# Antibody variants against a Burkholderia mallei nuclease

The antibody Fv described here covers a mixed surface on the putative pre-16S rRNA nuclease of Burkholderia mallei. The patch includes a helix rich in polar and positively charged side chains, neighboring strands with exposed hydrophobic residues, and a loop containing proline and glycine.

Target sequence: MSAALSRDATLLAFDYGEKRIGVAVGNLLTRTARALVIVRNLNREHRFKAVGELIAEWKPDALVVGLPLHPDGAPHEMTQRAMRFGNQLNGRFNLPVSWVDERYSSVEARAGLRARGDAADRVDAEAARVILQQYLDGLPDHHEFN

Starting antibody: VH: QVQLQESGPGLVKPSETLSLTCTVSGFSISGYLWHWVRQAPGKGLEWLGVILINGSTYYNTPFTSRLTISVDTSKNQFSLKLSSVTAADTAVYYCARGEAAPFDHWGQGTLVTVSS VL: EIVLTQSPDFQSVTPKEKVTITCRASQSVDTLLHWYQQKPDQSPKLLIKHATKLESGIPSRFSGSGSGTDFTLTINSLEAEDAATYYCQQTDEFPLTFGQGTKLEIK

Computed backbone of the complex, before any changes:
């Protein structure tokens, strides 16, 4: 992934949910992420039209999708749906997609926002920001390797 | 150069456990999806299962009671165990890398024969 | 489970001919249908991803088309090295499935 991206690449990240998709934006140069918006997950046509508009606006070089694991022992359905969403992003928009394990980032983001009483839309967009920040923090240093 | 290499015993006795390891070189195992596929002699490709970056596994229906896929990030390896094998499990076993795209990197394959 | 049915199972072809292989899915897989080439005693190689996208390093004589349930792999001006078995694969839902394969031989 990183070898194929420019040093100033723009990224969009997604927290895929059954009813809402949180979206964040970030940049490889600054290595910082920012919560952006939510997309209502009404149906296939609506979600990909809305995502397509975001892609047209931000012109990202790559996409990031969180893979959820729910604590109640039924993670298979949402995990599979997030994977399908990421695969469809790759196929429909011809952009590379990377995955991030949400267990560590999503729980922390949601707990912090719930403590402040934030609306659900803000919680979902902030979760996407944490996902993207985790991805950015995990990338190798830009210093040359011997 | 990204490379995947299967290793393990080429001969397994009936009722025992088939155990294979895929060693990944040229990149980190983290951040990708890892699949096992097999092909019986003269037959087509059969997907066995996948392990996701979050540790979740999905197995093809006939194998749910016998198959275990695991990952060892410290060794940059992932593994397959198939218990209670029979001659029907004789096949070439492939490991493969997936992302959002389909399997873009495959190991060279290893033949496992189940025989007395 | 999504069944992928390829046609034909086998075809003997002359070099320079155009070859068409079809894959029909038992239900829509959107564009999440991929094509692999497998030569004897080799691992599969990805040719076409997401129905129509040529994988890097694959000759331009290969192309893919279709969406939903009906997909086609086309080889324009067949080369001798294209003798192989071709598989379609869907990644729309688990379990992931492959078609039964189409074997091409050169006359």
């Amino acid at each position: 992934m990183s070898a194929a991206l420019s040093r100033d690449a723009t990224l969009l990240a997604f927290d895929y949910g059954e009813k809402r998709i949180g979206v964040a934006v970030g940049n490889l140069l600054t290595r910082t992420a920012r919560a952006l918006v939510i997309v209502r997950n009404l149906n296939r046509e609506h979600r990909f039209k809305a995502v397509g508009e975001l892609i047209a606006e931000w012109k990202p070089d790559a996409l990031v999708v969180g893979l959820p694991l729910h604590p109640d022992g039924a993670p298979h359905e949402m995990t599979q749906r997030a994977m399908r969403f990421g695969n469809q992003l790759n196929g429909r928009f011809n952009l590379p997609v990377s995955w991030v394990d949400e267990r560590y980032s999503s729980v922390e983001a949601r707990a912090g926002l719930r403590a402040r009483g934030d609306a659900a839309d803000r919680v979902d967009a902030e979760a996407a920001r944490v996902i993207l920040q985790q991805y950015l923090d995990g990338l190798p240093d830009h210093h040359e390797f011997n | 150069q990204v490379q995947l290499q299967e290793s393990g015993p080429g001969l397994v006795k009936p009722s025992e456990t088939l155990s294979l390891t895929c060693t990944v070189s040229g990149f980190s195992i983290s951040g990708y999806l890892w699949h096992w596929v097999r092909q019986a002699p003269g037959k087509g490709l059969e997907w066995l299962g996948v392990i996701l970056i979050n540790g979740s596994t999905y197995y093809n229906t006939p194998f749910t009671s016998r198959l275990t896929i695991s990952v060892d990030t410290s060794k940059n390896q992932f593994s397959l165990k198939l218990s209670s094998v029979t001659a029907a499990d004789t096949a070439v076993y492939y490991c493969a890398r997936g992302e959002a795209a389909p399997f873009d990197h495959w190991g060279q394959g290893t033949l496992v024969t189940v025989s007395s | 489970e999504i069944v992928l049915t390829q046609s034909p199972d086998f075809q003997s072809v002359t070099p320079k001919e155009k070859v068409t292989i079809t894959c029909r899915a038992s239900q829509s897989v959107d564009t999440l249908l991929h094509w692999y080439q497998q030569k004897p005693d080799q691992s599969p190689k990805l040719l076409i991803k997401h129905a129509t996208k040529l994988e890097s390093g694959i000759p331009s004589r290969f192309s893919g088309s279709g969406s939903g349930t009906d997909f086609t792999l086309t080889i324009n001006s067949l080369e001798a090295e294209d003798a192989a078995t071709y598989y379609c694969q869907q990644t729309d839902e688990f379990p992931l499935t492959f078609g039964q394969g189409t074997k091409l031989e050169i006359k």

All structures and effects on binding come from computation, with nothing measured in the lab. The prefixes H: and L: mark the antibody's heavy and light chains, and unprefixed residues belong to the target. Numbering is sequential along each chain. Each variant is built on and compared with the parent sequence, the best design so far.

## H:I53L

Problem: H:I53, in CDR-H2, rests against L67, W99 and V100 on the strands. Can its isomer leucine do the same job?

Solution: The mutation is predicted to destabilize the complex severely and is dropped. No reliable binding mode emerges, which suggests that this hydrophobic patch is sensitive to where a side chain branches.

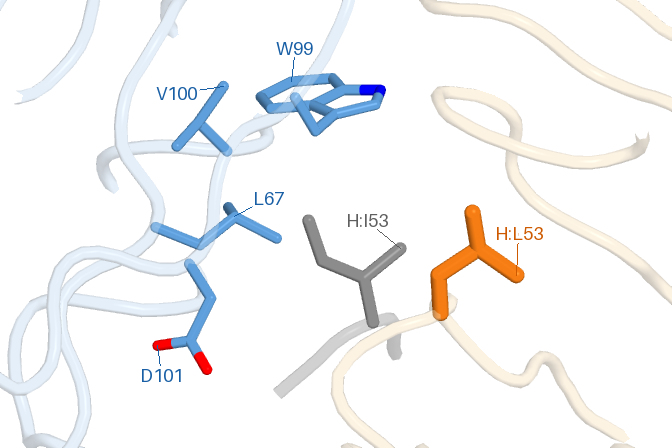
H:I53L beside L67, W99, V100 and D101, with the old side chain in gray, the new one in orange and target residues in blue. The close-ups each come from a single predicted structure, whose polar contacts are dashed; the text follows the consensus of the predictions, so the two can differ.

## L:T31E and L:F94L

Problem: L:T31 in CDR-L1 has no consistent target contact, while L:F94 in CDR-L3 lies against Q80 and M83. What happens with glutamate and leucine, respectively?

Solution: There is a slight predicted loss, so the parent sequence stays. L:E31 forms a salt bridge with R92, but L:D30 loses its own, and L:L94 only grazes Q80 and M83. The CDR-L3 hold on R84 also loosens. The new charge pair may simply replace an old one while packing thins.

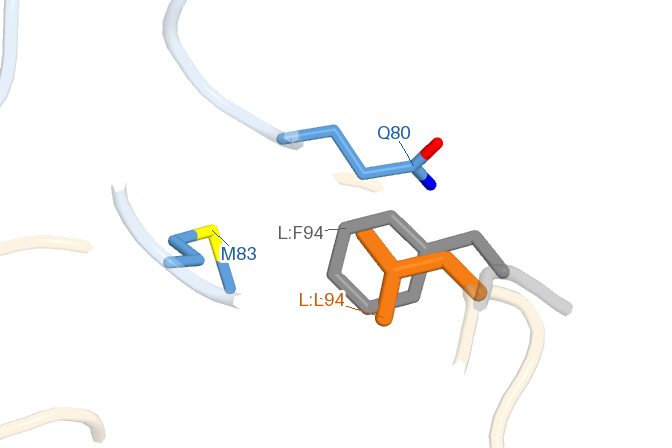
L:F94L beside Q80 and M83.

## H:L33V

Problem: H:L33, in CDR-H1, only brushes M83 and W99. How does the shorter valine fare?

Solution: The predicted effect is positive, and this variant becomes the parent sequence. H:V33 makes only marginal contact with W99, so the contacts do not explain the gain.

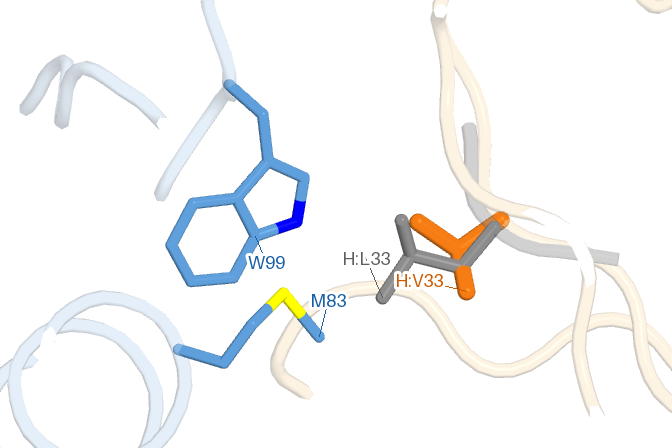
H:L33V beside M83 and W99.

## H:S30R and H:V33L

Problem: In CDR-H1, H:S30 has no lasting partner on the target and H:V33 skims W99. What if the first becomes arginine and the second returns to leucine?

Solution: The pair is predicted to be deleterious and is set aside. H:R30 finds no partner either, while H:L33 packs against W99 and CDR-H2 adds contacts. The loss agrees with the earlier preference for valine over leucine, though arginine may contribute. Extra contacts do not guarantee a better design.

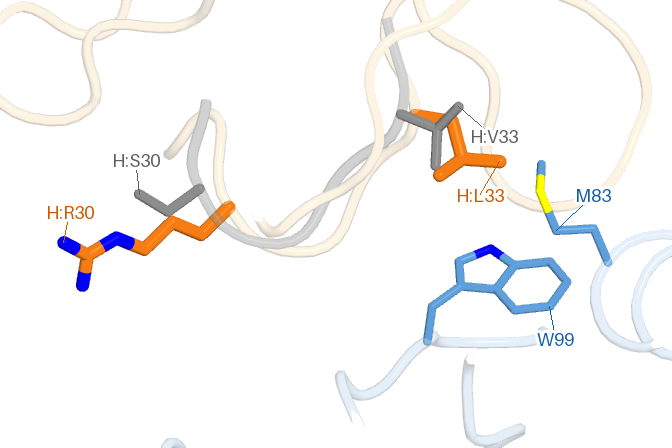
H:V33L and H:S30R, shown with M83 and W99.

## H:S56L and L:K53L

Problem: H:S56 in CDR-H2 hydrogen-bonds to the backbone of G73, and L:K53 in CDR-L2 to that of G91. Can leucine replace both?

Solution: The change is predicted to be neutral and is not kept. H:L56 leans on T79 and L:L53 on N94, so new packing may roughly offset the lost hydrogen bonds.

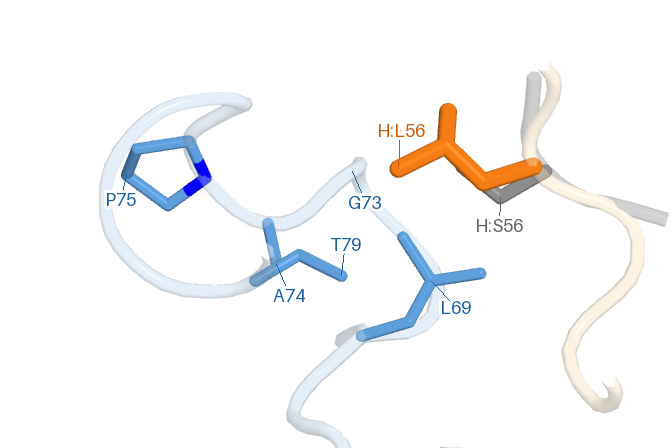
H:S56L among L69, G73, A74, P75 and T79.

## H:A100L and L:D30L

Problem: H:A100 in CDR-H3 sits against N90 and V97, and L:D30 in CDR-L1 forms a salt bridge with R92. What does leucine do at these positions?

Solution: The result is a large predicted loss, and neither mutation is retained. The antibody can no longer be placed with confidence. Crowding at H:100 and removal of the charge at L:30 are both plausible causes.

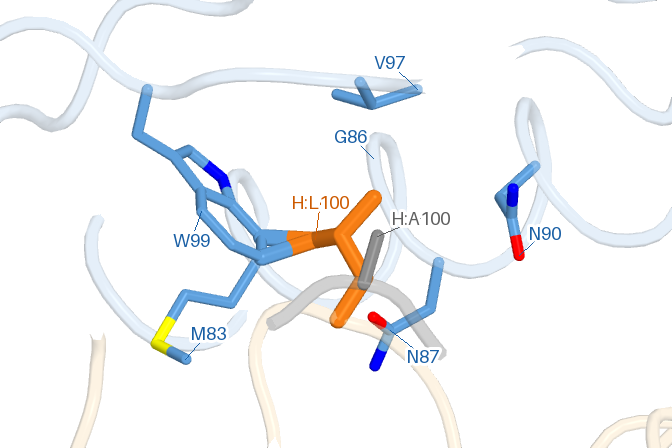
H:A100L with M83, N87, N90, V97 and W99.

## H:N54G and H:Y58E

Problem: In CDR-H2, H:N54 touches L69, while H:Y58 lies against P75 and T79 and hydrogen-bonds to the H76 backbone. How do glycine and glutamate compare?

Solution: The predicted effect is strongly negative, leaving the parent sequence unchanged. There is no trustworthy model of the complex to inspect. Glutamate is probably a poor substitute for a ring resting on proline, but this variant cannot separate the mutations.

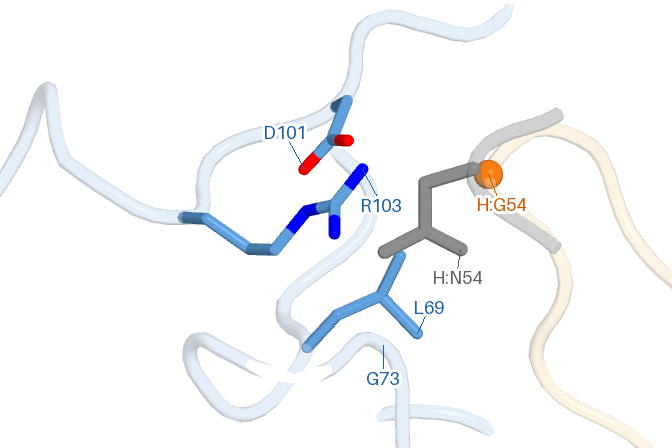
H:N54G near L69, G73, D101 and R103.

## L:K53N

Problem: L:K53 donates a hydrogen bond to the G91 backbone. Does it matter if it becomes the shorter, uncharged asparagine?

Solution: Predicted binding is essentially unchanged, and lysine stays. L:N53 makes the same backbone bond, suggesting that this contact does not need a positive charge.

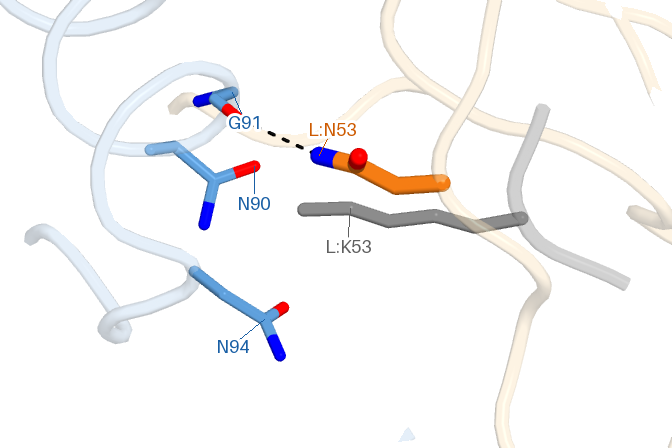
L:K53N beside N90, G91 and N94.

## L:S28E and L:L32N

Problem: In CDR-L1, L:S28 just reaches R44, and L:L32 packs against N87 and Q88. What comes of introducing glutamate and asparagine?

Solution: There is no clear predicted gain or loss, so the parent sequence stands. L:E28 remains at the fringe of R44 without forming a salt bridge, and L:N32 keeps N87 but lets go of Q88. Both positions appear to tolerate some change.

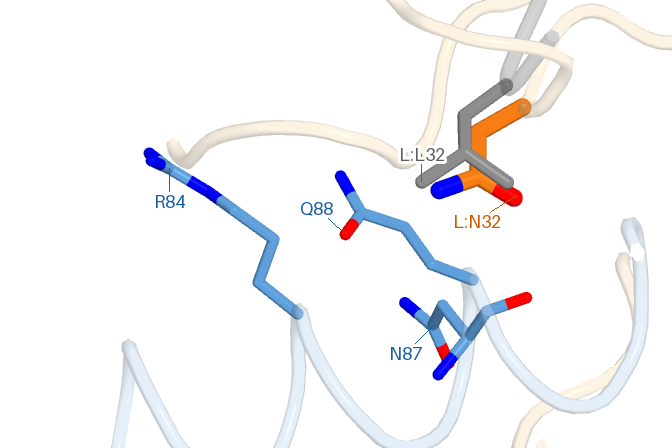
L:L32N beside R84, N87 and Q88.

## H:T57V and L:F94H

Problem: H:T57 in CDR-H2 grazes P75, and L:F94 covers Q80 and M83. How does the complex respond to valine and histidine?

Solution: The predicted effect is neutral, and the variant is not carried forward. Each new residue keeps its predecessor's contacts. Histidine's flat ring may preserve the packing that leucine largely lost at L:94.

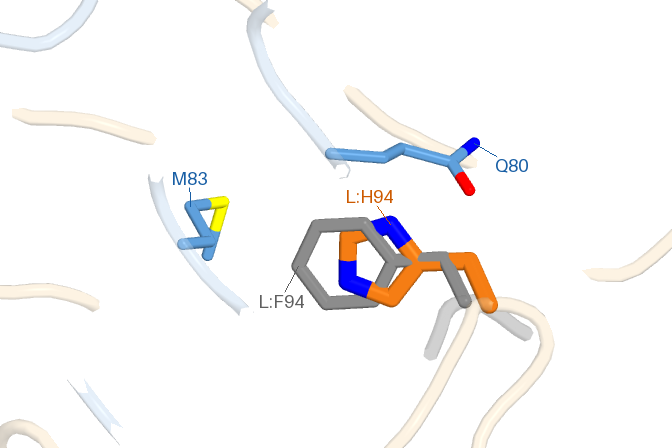
L:F94H beside Q80 and M83.

## H:Y58V and H:A100Q

Problem: H:Y58 engages P75, H76 and T79, while H:A100 meets N90 and V97. What if tyrosine shrinks to valine and alanine grows to glutamine?

Solution: Together they are predicted to destabilize the complex, and both are discarded. H:V58 contacts Q80 in place of the loop. H:Q100 stays against N90 and hydrogen-bonds to the V97 backbone. That bond may not repay the loss of the ring, or glutamine's bulk may carry its own cost.

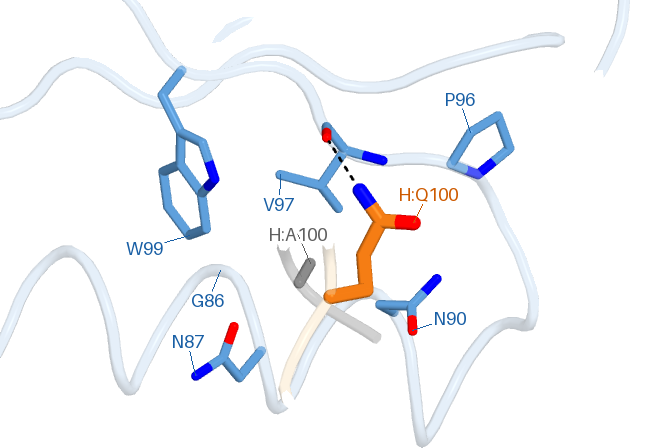
H:A100Q with N87, N90, P96, V97 and W99.

## H:Y58S and L:D30L

Problem: H:Y58 lies along the P75 loop, and L:D30 pairs with R92. Can serine and leucine stand in for them?

Solution: This variant is predicted to be highly deleterious and is rejected. It yields no dependable binding mode. Every variant altering either position has lost ground, which implicates the ring and the acid, though neither has been changed alone.

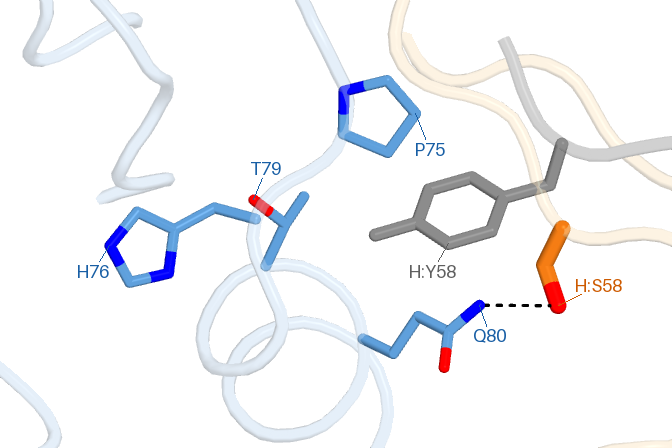
H:Y58S beside P75, H76, T79 and Q80.

## H:V33F and L:K53R

Problem: H:V33 lightly touches W99, and L:K53 bonds to the G91 backbone. What do the larger phenylalanine and arginine bring?

Solution: They are predicted to stabilize the complex, and both enter the parent sequence. H:F33 packs against L67, M83 and W99. L:R53 hydrogen-bonds to the backbones of N90 and G91 and lies against N94. The ring may fit the hydrophobic patch in a way leucine does not, and arginine's broad tip suits neighboring backbone carbonyls. Either could account for the gain.

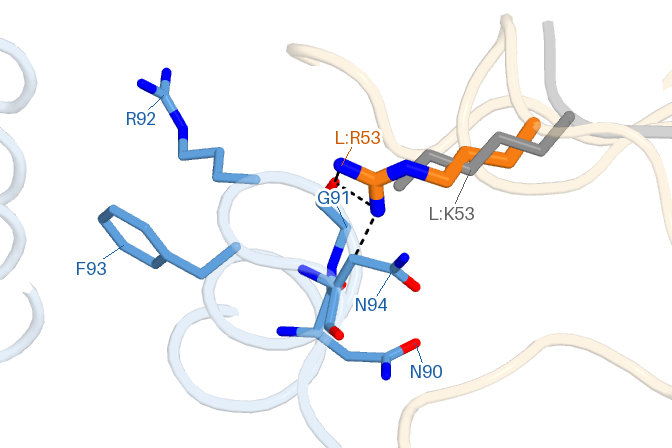
L:K53R with N90, G91, R92, F93 and N94.

## H:N54G and H:A101G

Problem: H:N54 now contacts L69 and D101, and its backbone hydrogen-bonds to R103. H:A101, in CDR-H3, hardly reaches N90. What happens when both become glycine?

Solution: A predicted gain makes this the new parent sequence. H:G54 keeps the bond to R103, and the H:G101 backbone bonds to N87. Glycine may let these loops settle closer to the target. The result also points to H:Y58E as the likelier problem in the earlier H:N54G variant, although the parent sequence has since changed.

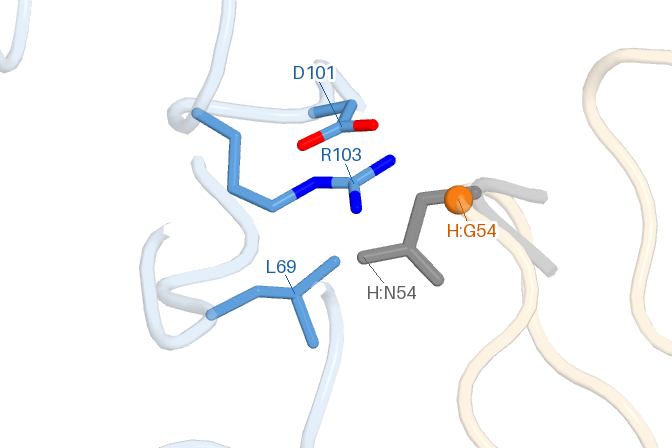
H:N54G near L69, D101 and R103.

## H:S56A and L:L96Y

Problem: H:S56 hydrogen-bonds to the G73 backbone and touches P75, while L:L96 in CDR-L3 makes no persistent contact. How do alanine and tyrosine perform?

Solution: The combination is predicted to be beneficial and is kept. H:A56 stays against P75 without the hydrogen bond, and L:Y96 just reaches M83 and N87. The serine hydroxyl seems dispensable, but these modest contacts leave the source of the gain unclear.

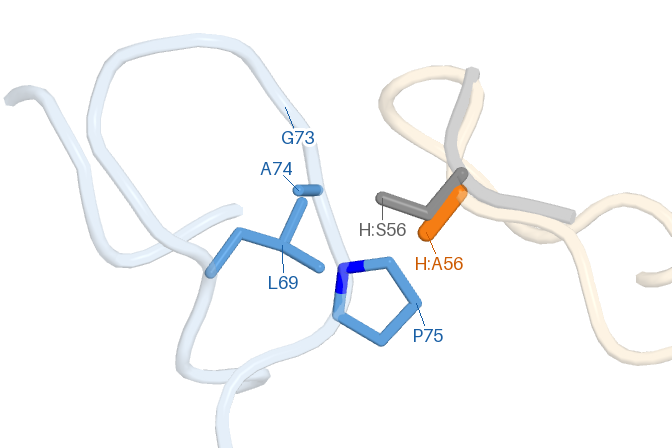
H:S56A beside L69, G73, A74 and P75.

## The resulting design

The best design overall carries H:L33F, H:N54G, H:S56A, H:A101G, L:K53R and L:L96Y. It shows a large predicted gain over the start, with a confidently modelled interface.

Final sequence: VH: QVQLQESGPGLVKPSETLSLTCTVSGFSISGYFWHWVRQAPGKGLEWLGVILIGGATYYNTPFTSRLTISVDTSKNQFSLKLSSVTAADTAVYYCARGEAGPFDHWGQGTLVTVSS VL: EIVLTQSPDFQSVTPKEKVTITCRASQSVDTLLHWYQQKPDQSPKLLIKHATRLESGIPSRFSGSGSGTDFTLTINSLEAEDAATYYCQQTDEFPYTFGQGTKLEIK

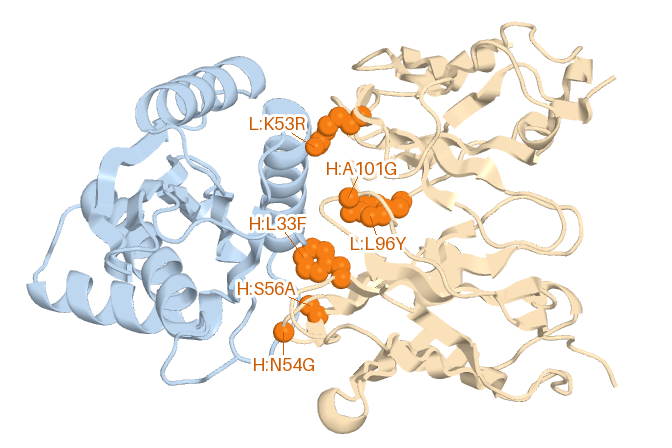
The final complex, with the target in pale blue, the antibody in pale orange and side chains that differ from the start as orange spheres.

## What this target wants from a binder

On the hydrophobic patch around L67, M83 and W99, the predictions favor isoleucine at H:53, joined in the best design by H:F33 and H:L52. The P75 loop appears to prefer tyrosine at H:58, with alanine fitting nearby at H:56.

The target's arginines are met by acids in the model: L:D30 pairs with R44 and R92, and L:D92 and L:E93 with R84. The favored designs also have a ring at L:94, arginine at L:53 as a hydrogen-bond donor, and small residues at H:54, H:100 and H:101. Most of these preferences are inferred from paired mutations or from contacts alone.

The predictions argue most directly against leucine at H:53 or H:33. With less certainty, they also discourage removing the ring at H:58, enlarging H:100, or trading the acid at L:30 for a hydrophobic side chain.